The target is a DUF4258 domain-containing protein from Corynebacterium.

Target sequence: MAEQGIGPDNSVNYIAKGNPSRPPNYVAGITPHAQKRMAERGVSREQVIDAVAAPDRYLWSSENNTWNVARGNLRIAINNNAWVVTVIKLR

Starting nanobody, numbered sequentially along the chain: DVQLQASGGGSVQAGGSLRLSCVASQNIFDLYSMGWYRQVPGSQRERVALINDRIILYAGSVEGRFTISRDNAKNSIYLQMNNLKPEDSAVYYCRAVLGEAYWGQGTQVTVSS

This is the structural model for those sequences.
């Protein structure tokens, strides 16, 4: 059977031998660190939700064990449990 | 590479309805998300509606009047637009995401008073 790991619902999801092929397309939570960055950079919760749901692009970061999700000038780090761990606003 | 073909635009009087269709070149189950955007000259494209396997989001200005849906068998999404208003006049674009965003050709919607 496929390797059982922590997935979006934490119950019967299979995380095949590697990382999923795409990030979660919803936000389950926002860490205190990410909330602080959002406040510092003028980024609303609605902007983060929209960006994760309909990004311009996404890419896995093995160094950080997170997905980099890009929408406009926003860069959002989200893990495989759908938690946003940081937010960067470019420009 | 995802190719998208949008259709169903046209002219209609205020209060009327139109249904937009967008056909994707591949199985829409495999897409991260799909949606409808619109643009008037001189403005940026704005999100009208998006759909993925978890959520549906609408622009506040269209909520209650527009409905996004999908038909996996036809690799298509739709936008049912009811109670149309002149401010809904725009070029409407279909968008899909798979690793990156892809856009269809625009289809013009014109709503006259």

Every structure and effect described here is computed rather than measured.

## Mutant 1: R54S

If R54S is tested, it is predicted to come out far behind the starting design. In the binder's CDR2, R54 lies against target Y26 and hydrogen-bonds to it. Serine still touches Y26 but bonds to target N25 instead, while hydrogen bonds from binder L31 to target R22 and binder D53 to target N25 disappear. These wider losses may explain the drop. The start remains the working design.

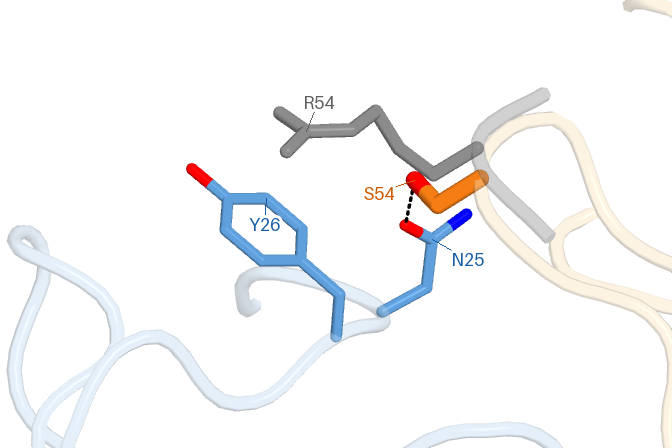
R54S beside target N25 and Y26, with the old side chain gray, the new one orange and target residues blue. Dashes in these pictures mark polar contacts in a single prediction; some don't hold up in repeat predictions, and the text doesn't count them.

## Mutant 2: D53Y and V97A

Carrying D53Y and V97A, the binder forms a far weaker predicted interaction than the working design. Binder D53 had hydrogen-bonded to target N25, and V97 in CDR3 had rested on target P55 and Y58. The mutant cannot be placed reliably, and neither swap can be blamed alone.

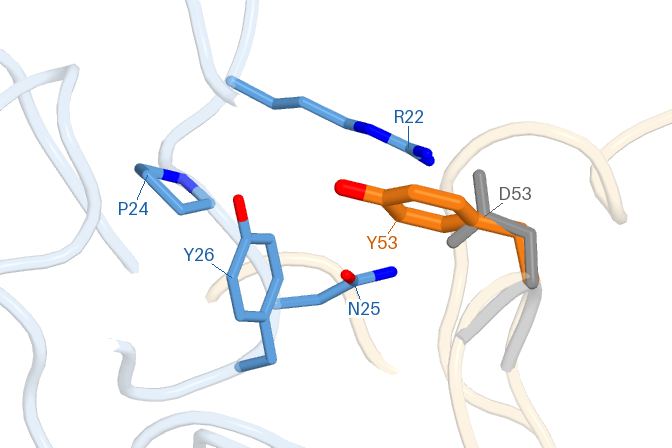
D53Y, laid onto the earlier design's pose, near target R22, P24, N25 and Y26.

## Mutant 3: L31W

Consider L31W. Relative to the working design, predicted affinity is sharply lowered. L31 in CDR1 had bonded to target R22 through its backbone, which tryptophan could also do in principle. Yet no dependable binding arrangement emerges, perhaps because the large ring disturbs the loop.

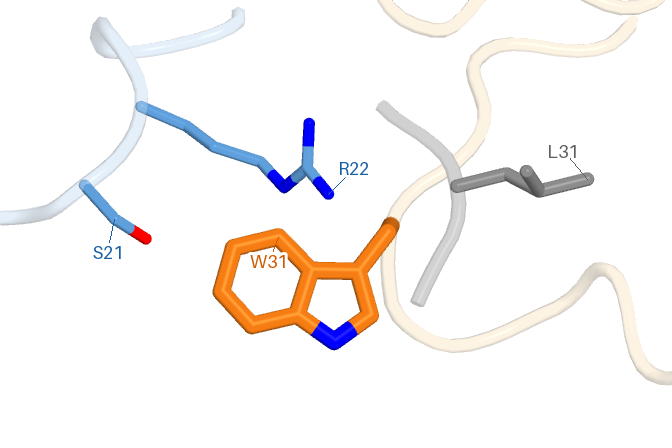
L31W near target S21 and R22.

## Mutant 4: G99H

Under G99H, the binder's computed affinity moves upward. The CDR3 glycine had made backbone hydrogen bonds with target Y58, whereas histidine only grazes target R57 and Y58. However, the backbone of binder L98 now bonds to Y58, and binder L50 gains contact with target A54. The benefit may come from this resettling more than from the histidine ring. G99H joins the working design.

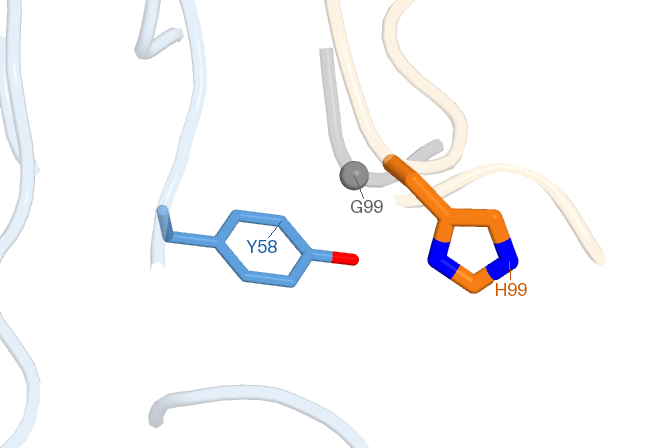
G99H beside target Y58.

## Mutant 5: D53E and V97T

With D53E and V97T in place, the binder is predicted to underperform the working design badly. The longer glutamate gives up the hydrogen bond to target N25. Threonine stays against target P55 and adds a bond to its backbone. An added hydrogen bond thus guarantees no gain, although the effects of the two swaps cannot be separated.

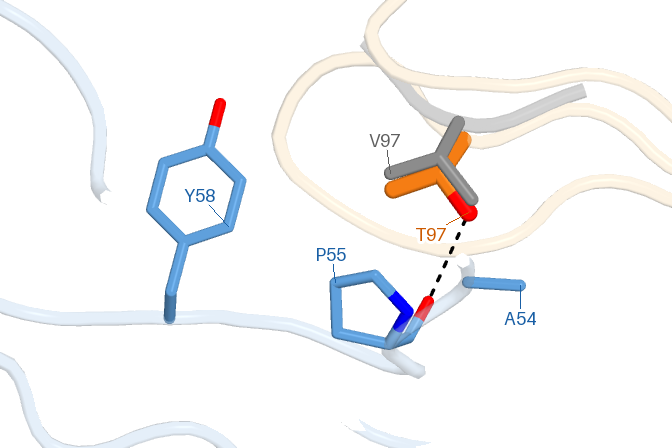
V97T with target A54, P55 and Y58.

## Mutant 6: Y32S

Mutant Y32S, modelled against the target, shows a large loss in affinity. Y32 in CDR1 had nestled among target R22, P23, N25, A53, P55 and Y58, bonding to the backbone of target P24 and V52. Serine is probably too small to fill that space, and the binder's placement becomes uncertain.

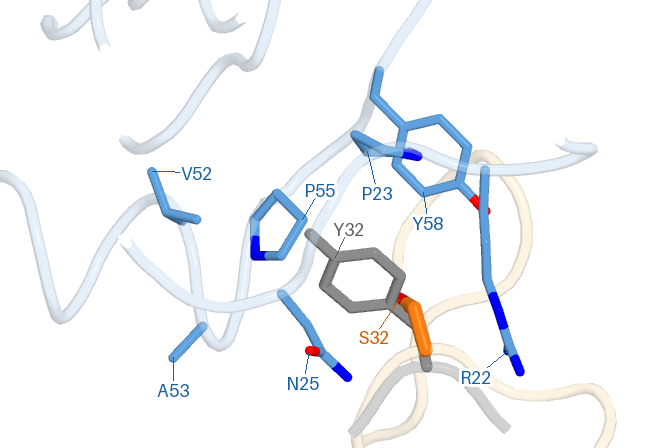
Y32S among target R22, P23, N25, V52, A53, P55 and Y58.

## Mutant 7: F29K and R54S

If F29K and R54S are tested together, they are expected to come out ahead of the working design. Binder position 29 makes no lasting target contact before or after. S54 again touches target Y26 and bonds to target N25, which loses its bond from binder D53. This time, binder N52 also gains a hydrogen bond to the backbone of target A53.

R54S fared poorly alone, but H99 and K29 are now present, and R54 had already lost its bond to Y26. Context seems to matter, though neither swap can take sole credit. Both are carried forward.

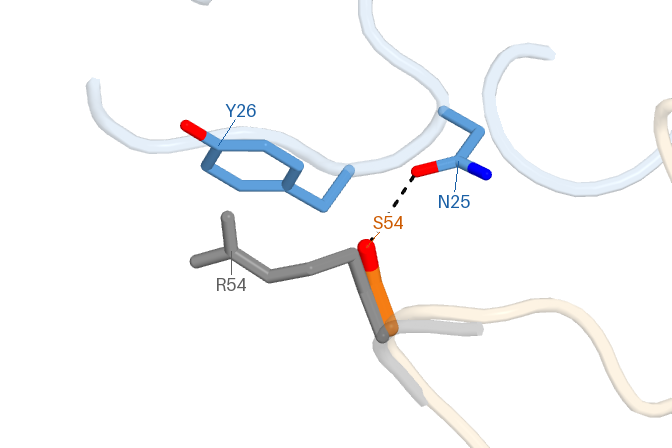
R54S beside target N25 and Y26.

## Mutant 8: Y32G and S33M

Carrying Y32G and S33M, the binder is predicted to hold the target far more weakly than the working design does. Glycine removes the ring that sat among target R22, P23, N25, P55 and Y58. Methionine replaces a small serine that bonded to the backbone of target A53. Either could explain why no convincing complex emerges.

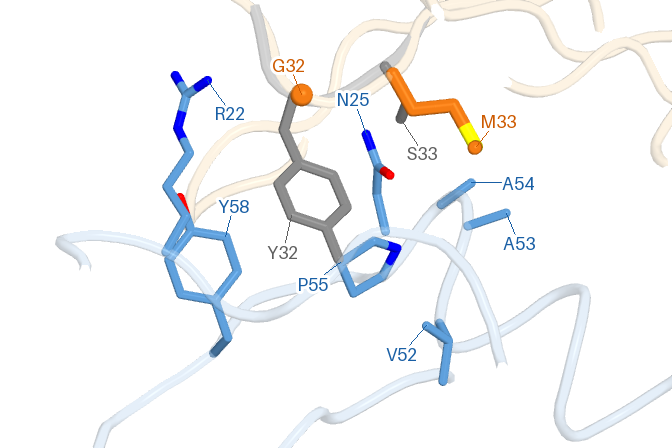
Y32G and S33M, laid onto the earlier design's pose, near target R22, N25, A53, P55 and Y58.

## Mutant 9: R95K

Consider R95K. Computed affinity falls far below that of the working design. R95 in CDR3 had bonded to the backbone of target A54 and P55 and formed a salt bridge with target D56. Lysine keeps the A54 bond but loses the others, and its positive charge still lies near target R71. Binder Y37 also loses its bond to R71. Arginine's branched tip apparently links partners that lysine's single amine cannot.

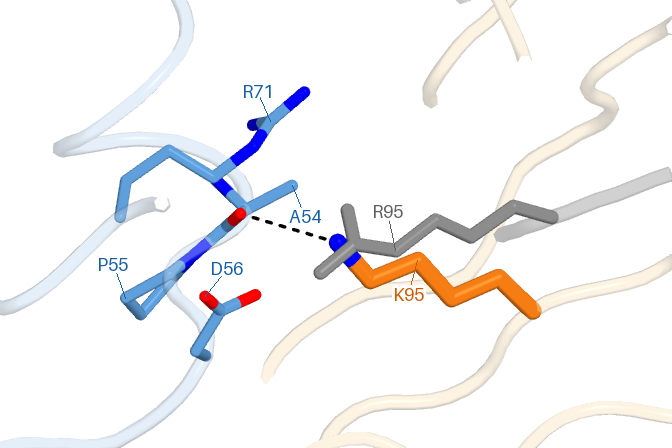
R95K with target A54, P55, D56 and R71.

## Mutant 10: Y32F

Under Y32F, predicted affinity rises. Removing the hydroxyl ends the hydrogen bonds to the backbone of target P24 and V52, but the ring keeps its neighbours, and binder S33 gains contact with target A54. The ring seems to be what counts; the hydroxyl's bonds may not have repaid the cost of taking it out of water. Y32F enters the working design.

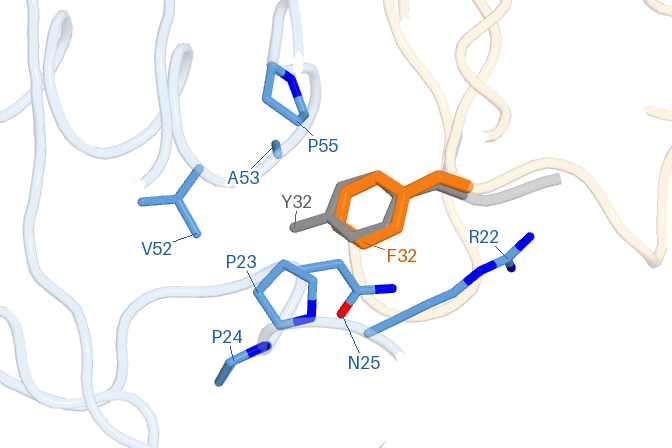
Y32F among target R22, P23, P24, N25, V52, A53 and P55.

## Mutant 11: L50F and L98Y

With L50F and L98Y in place, the modelled binder appears to underperform the working design. Binder position 50 shifts from target A53 to A54, and position 98 loses its backbone bond to target Y58. Binder D53 gains a salt bridge with target R22, but target R71 loses its bond from binder Y37 and now lies near the like-charged binder R47. The larger rings may be nudging the interface out of alignment.

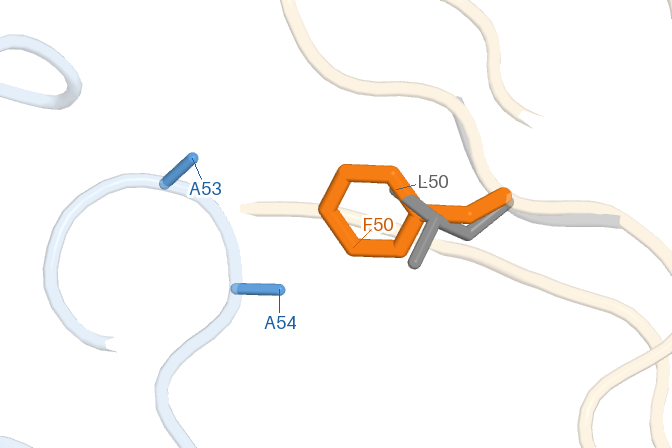
L50F near target A53 and A54, with the old binder laid onto the new pose.

## Mutant 12: L31F and N52Y

The mutant with L31F and N52Y shows a large predicted loss in affinity. Binder F31 gains a backbone bond to target R22. Y52 lies against target N25 and A53 but lacks the asparagine's bonds to their backbones, and binder D53 replaces S54 in bonding to N25. Disruption of the CDR2 hydrogen bonds is a plausible cause, though neither swap is tested alone.

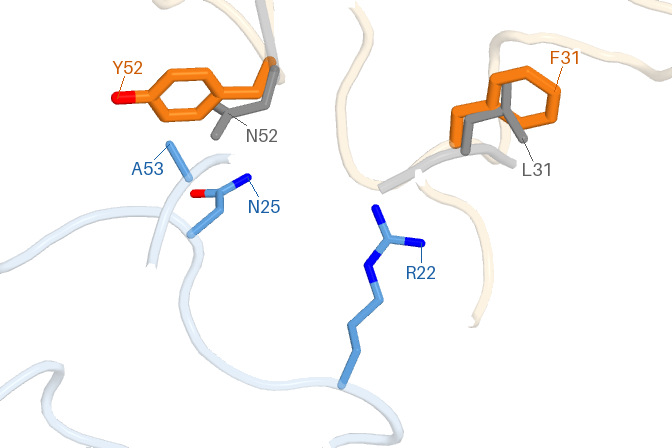
N52Y and L31F with target R22, N25 and A53.

## Mutant 13: L31P

If L31P is tested, it is expected to finish behind the working design. Leucine and proline both merely brush target R22, while binder D30 gains a salt bridge to it and binder V97 reaches target A54. These contacts do not explain the decline.

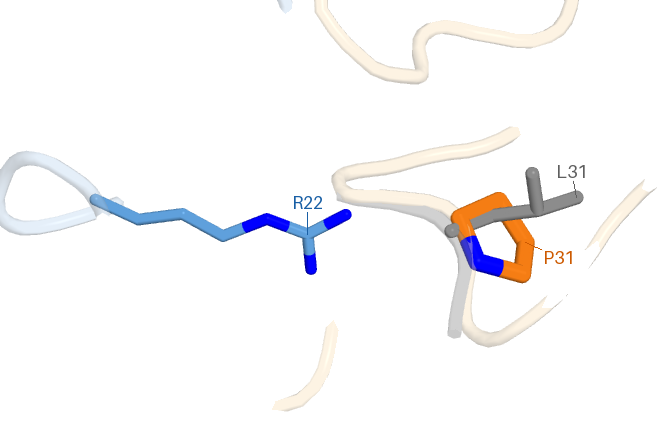
L31P beside target R22.

## Mutant 14: A101I

Carrying A101I, the binder forms a much weaker computed interaction than the working design. A101 in CDR3 had sat against target D56, their backbones hydrogen-bonded. Such a close approach may leave no room for branched isoleucine, although the mutant's position is too uncertain to confirm this.

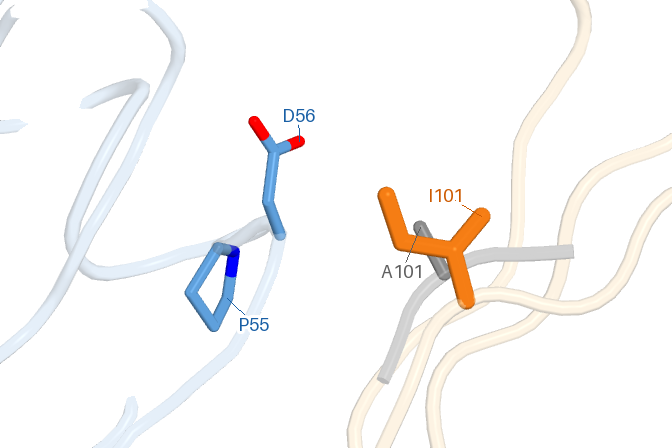
A101I near target P55 and D56.

## Mutant 15: S33I and S54T

Consider S33I with S54T. Relative to the working design, predicted affinity is greatly lowered. Binder S33 had bonded to the backbone of target A53 and touched A54, while S54 had engaged target N25 and Y26. Both swaps add bulk, and isoleucine also removes a hydroxyl. Crowding is possible, but there is no trustworthy structure to inspect.

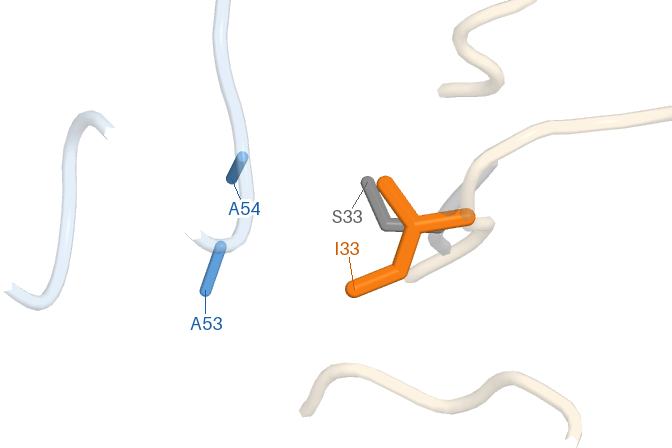
S33I beside target A53 and A54.

## Mutant 16: V97L

Under V97L, modelled affinity moves steeply downward. The binder's valine had rested on target P55; with leucine, no reliable fit is found. Both are hydrophobic, so length and shape probably matter here.

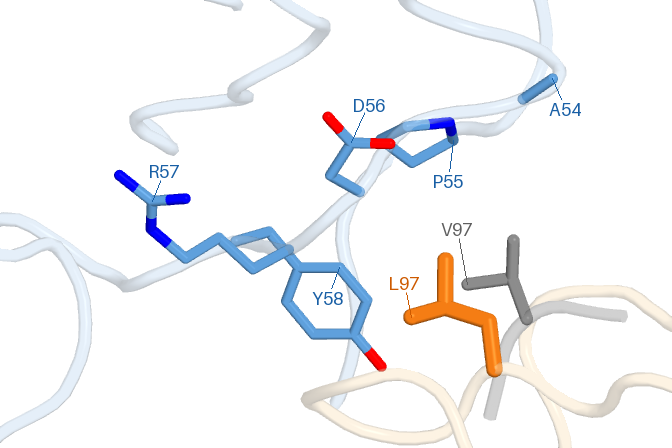
V97L with target A54, P55, D56, R57 and Y58.

## The resulting design

The best design carries F29K, Y32F, R54S and G99H, and is predicted to bind far better than the start, with a confidently modelled interface.

Final sequence: DVQLQASGGGSVQAGGSLRLSCVASQNIKDLFSMGWYRQVPGSQRERVALINDSIILYAGSVEGRFTISRDNAKNSIYLQMNNLKPEDSAVYYCRAVLHEAYWGQGTQVTVSS

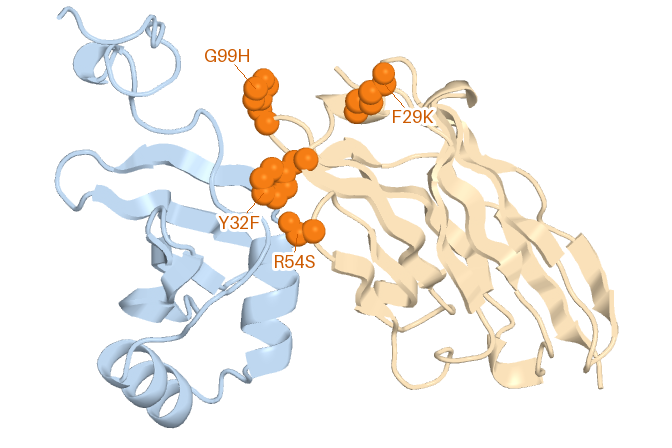
The whole final complex, with the target pale blue, the binder pale orange and side chains that differ from the start as orange spheres.

## What this target wants

The predictions favor an aromatic ring at binder position 32, preferably phenylalanine, seated among target R22, P23, N25, P55 and Y58. They also favor hydrogen bonds to the target backbone from A53 to D56, supplied by binder S33, N52, R95 and the backbone of A101. Arginine at 95 adds a salt bridge to target D56 that lysine does not reproduce.

Around this core, compact side chains fare well: valine at 97, alanine at 101 and, alongside K29 and H99, serine at 54. Binder L50 and I55 cover target A53. In the framework, R47 pairs with target E46 and D50, and Y37 bonds to target R71, though neither is varied.

The predictions argue against shrinking position 32, enlarging 97 or 101, or putting tryptophan or proline at 31. Bulkier residues at 33, 50 and 52 also look unfavorable, but that evidence comes only from paired swaps.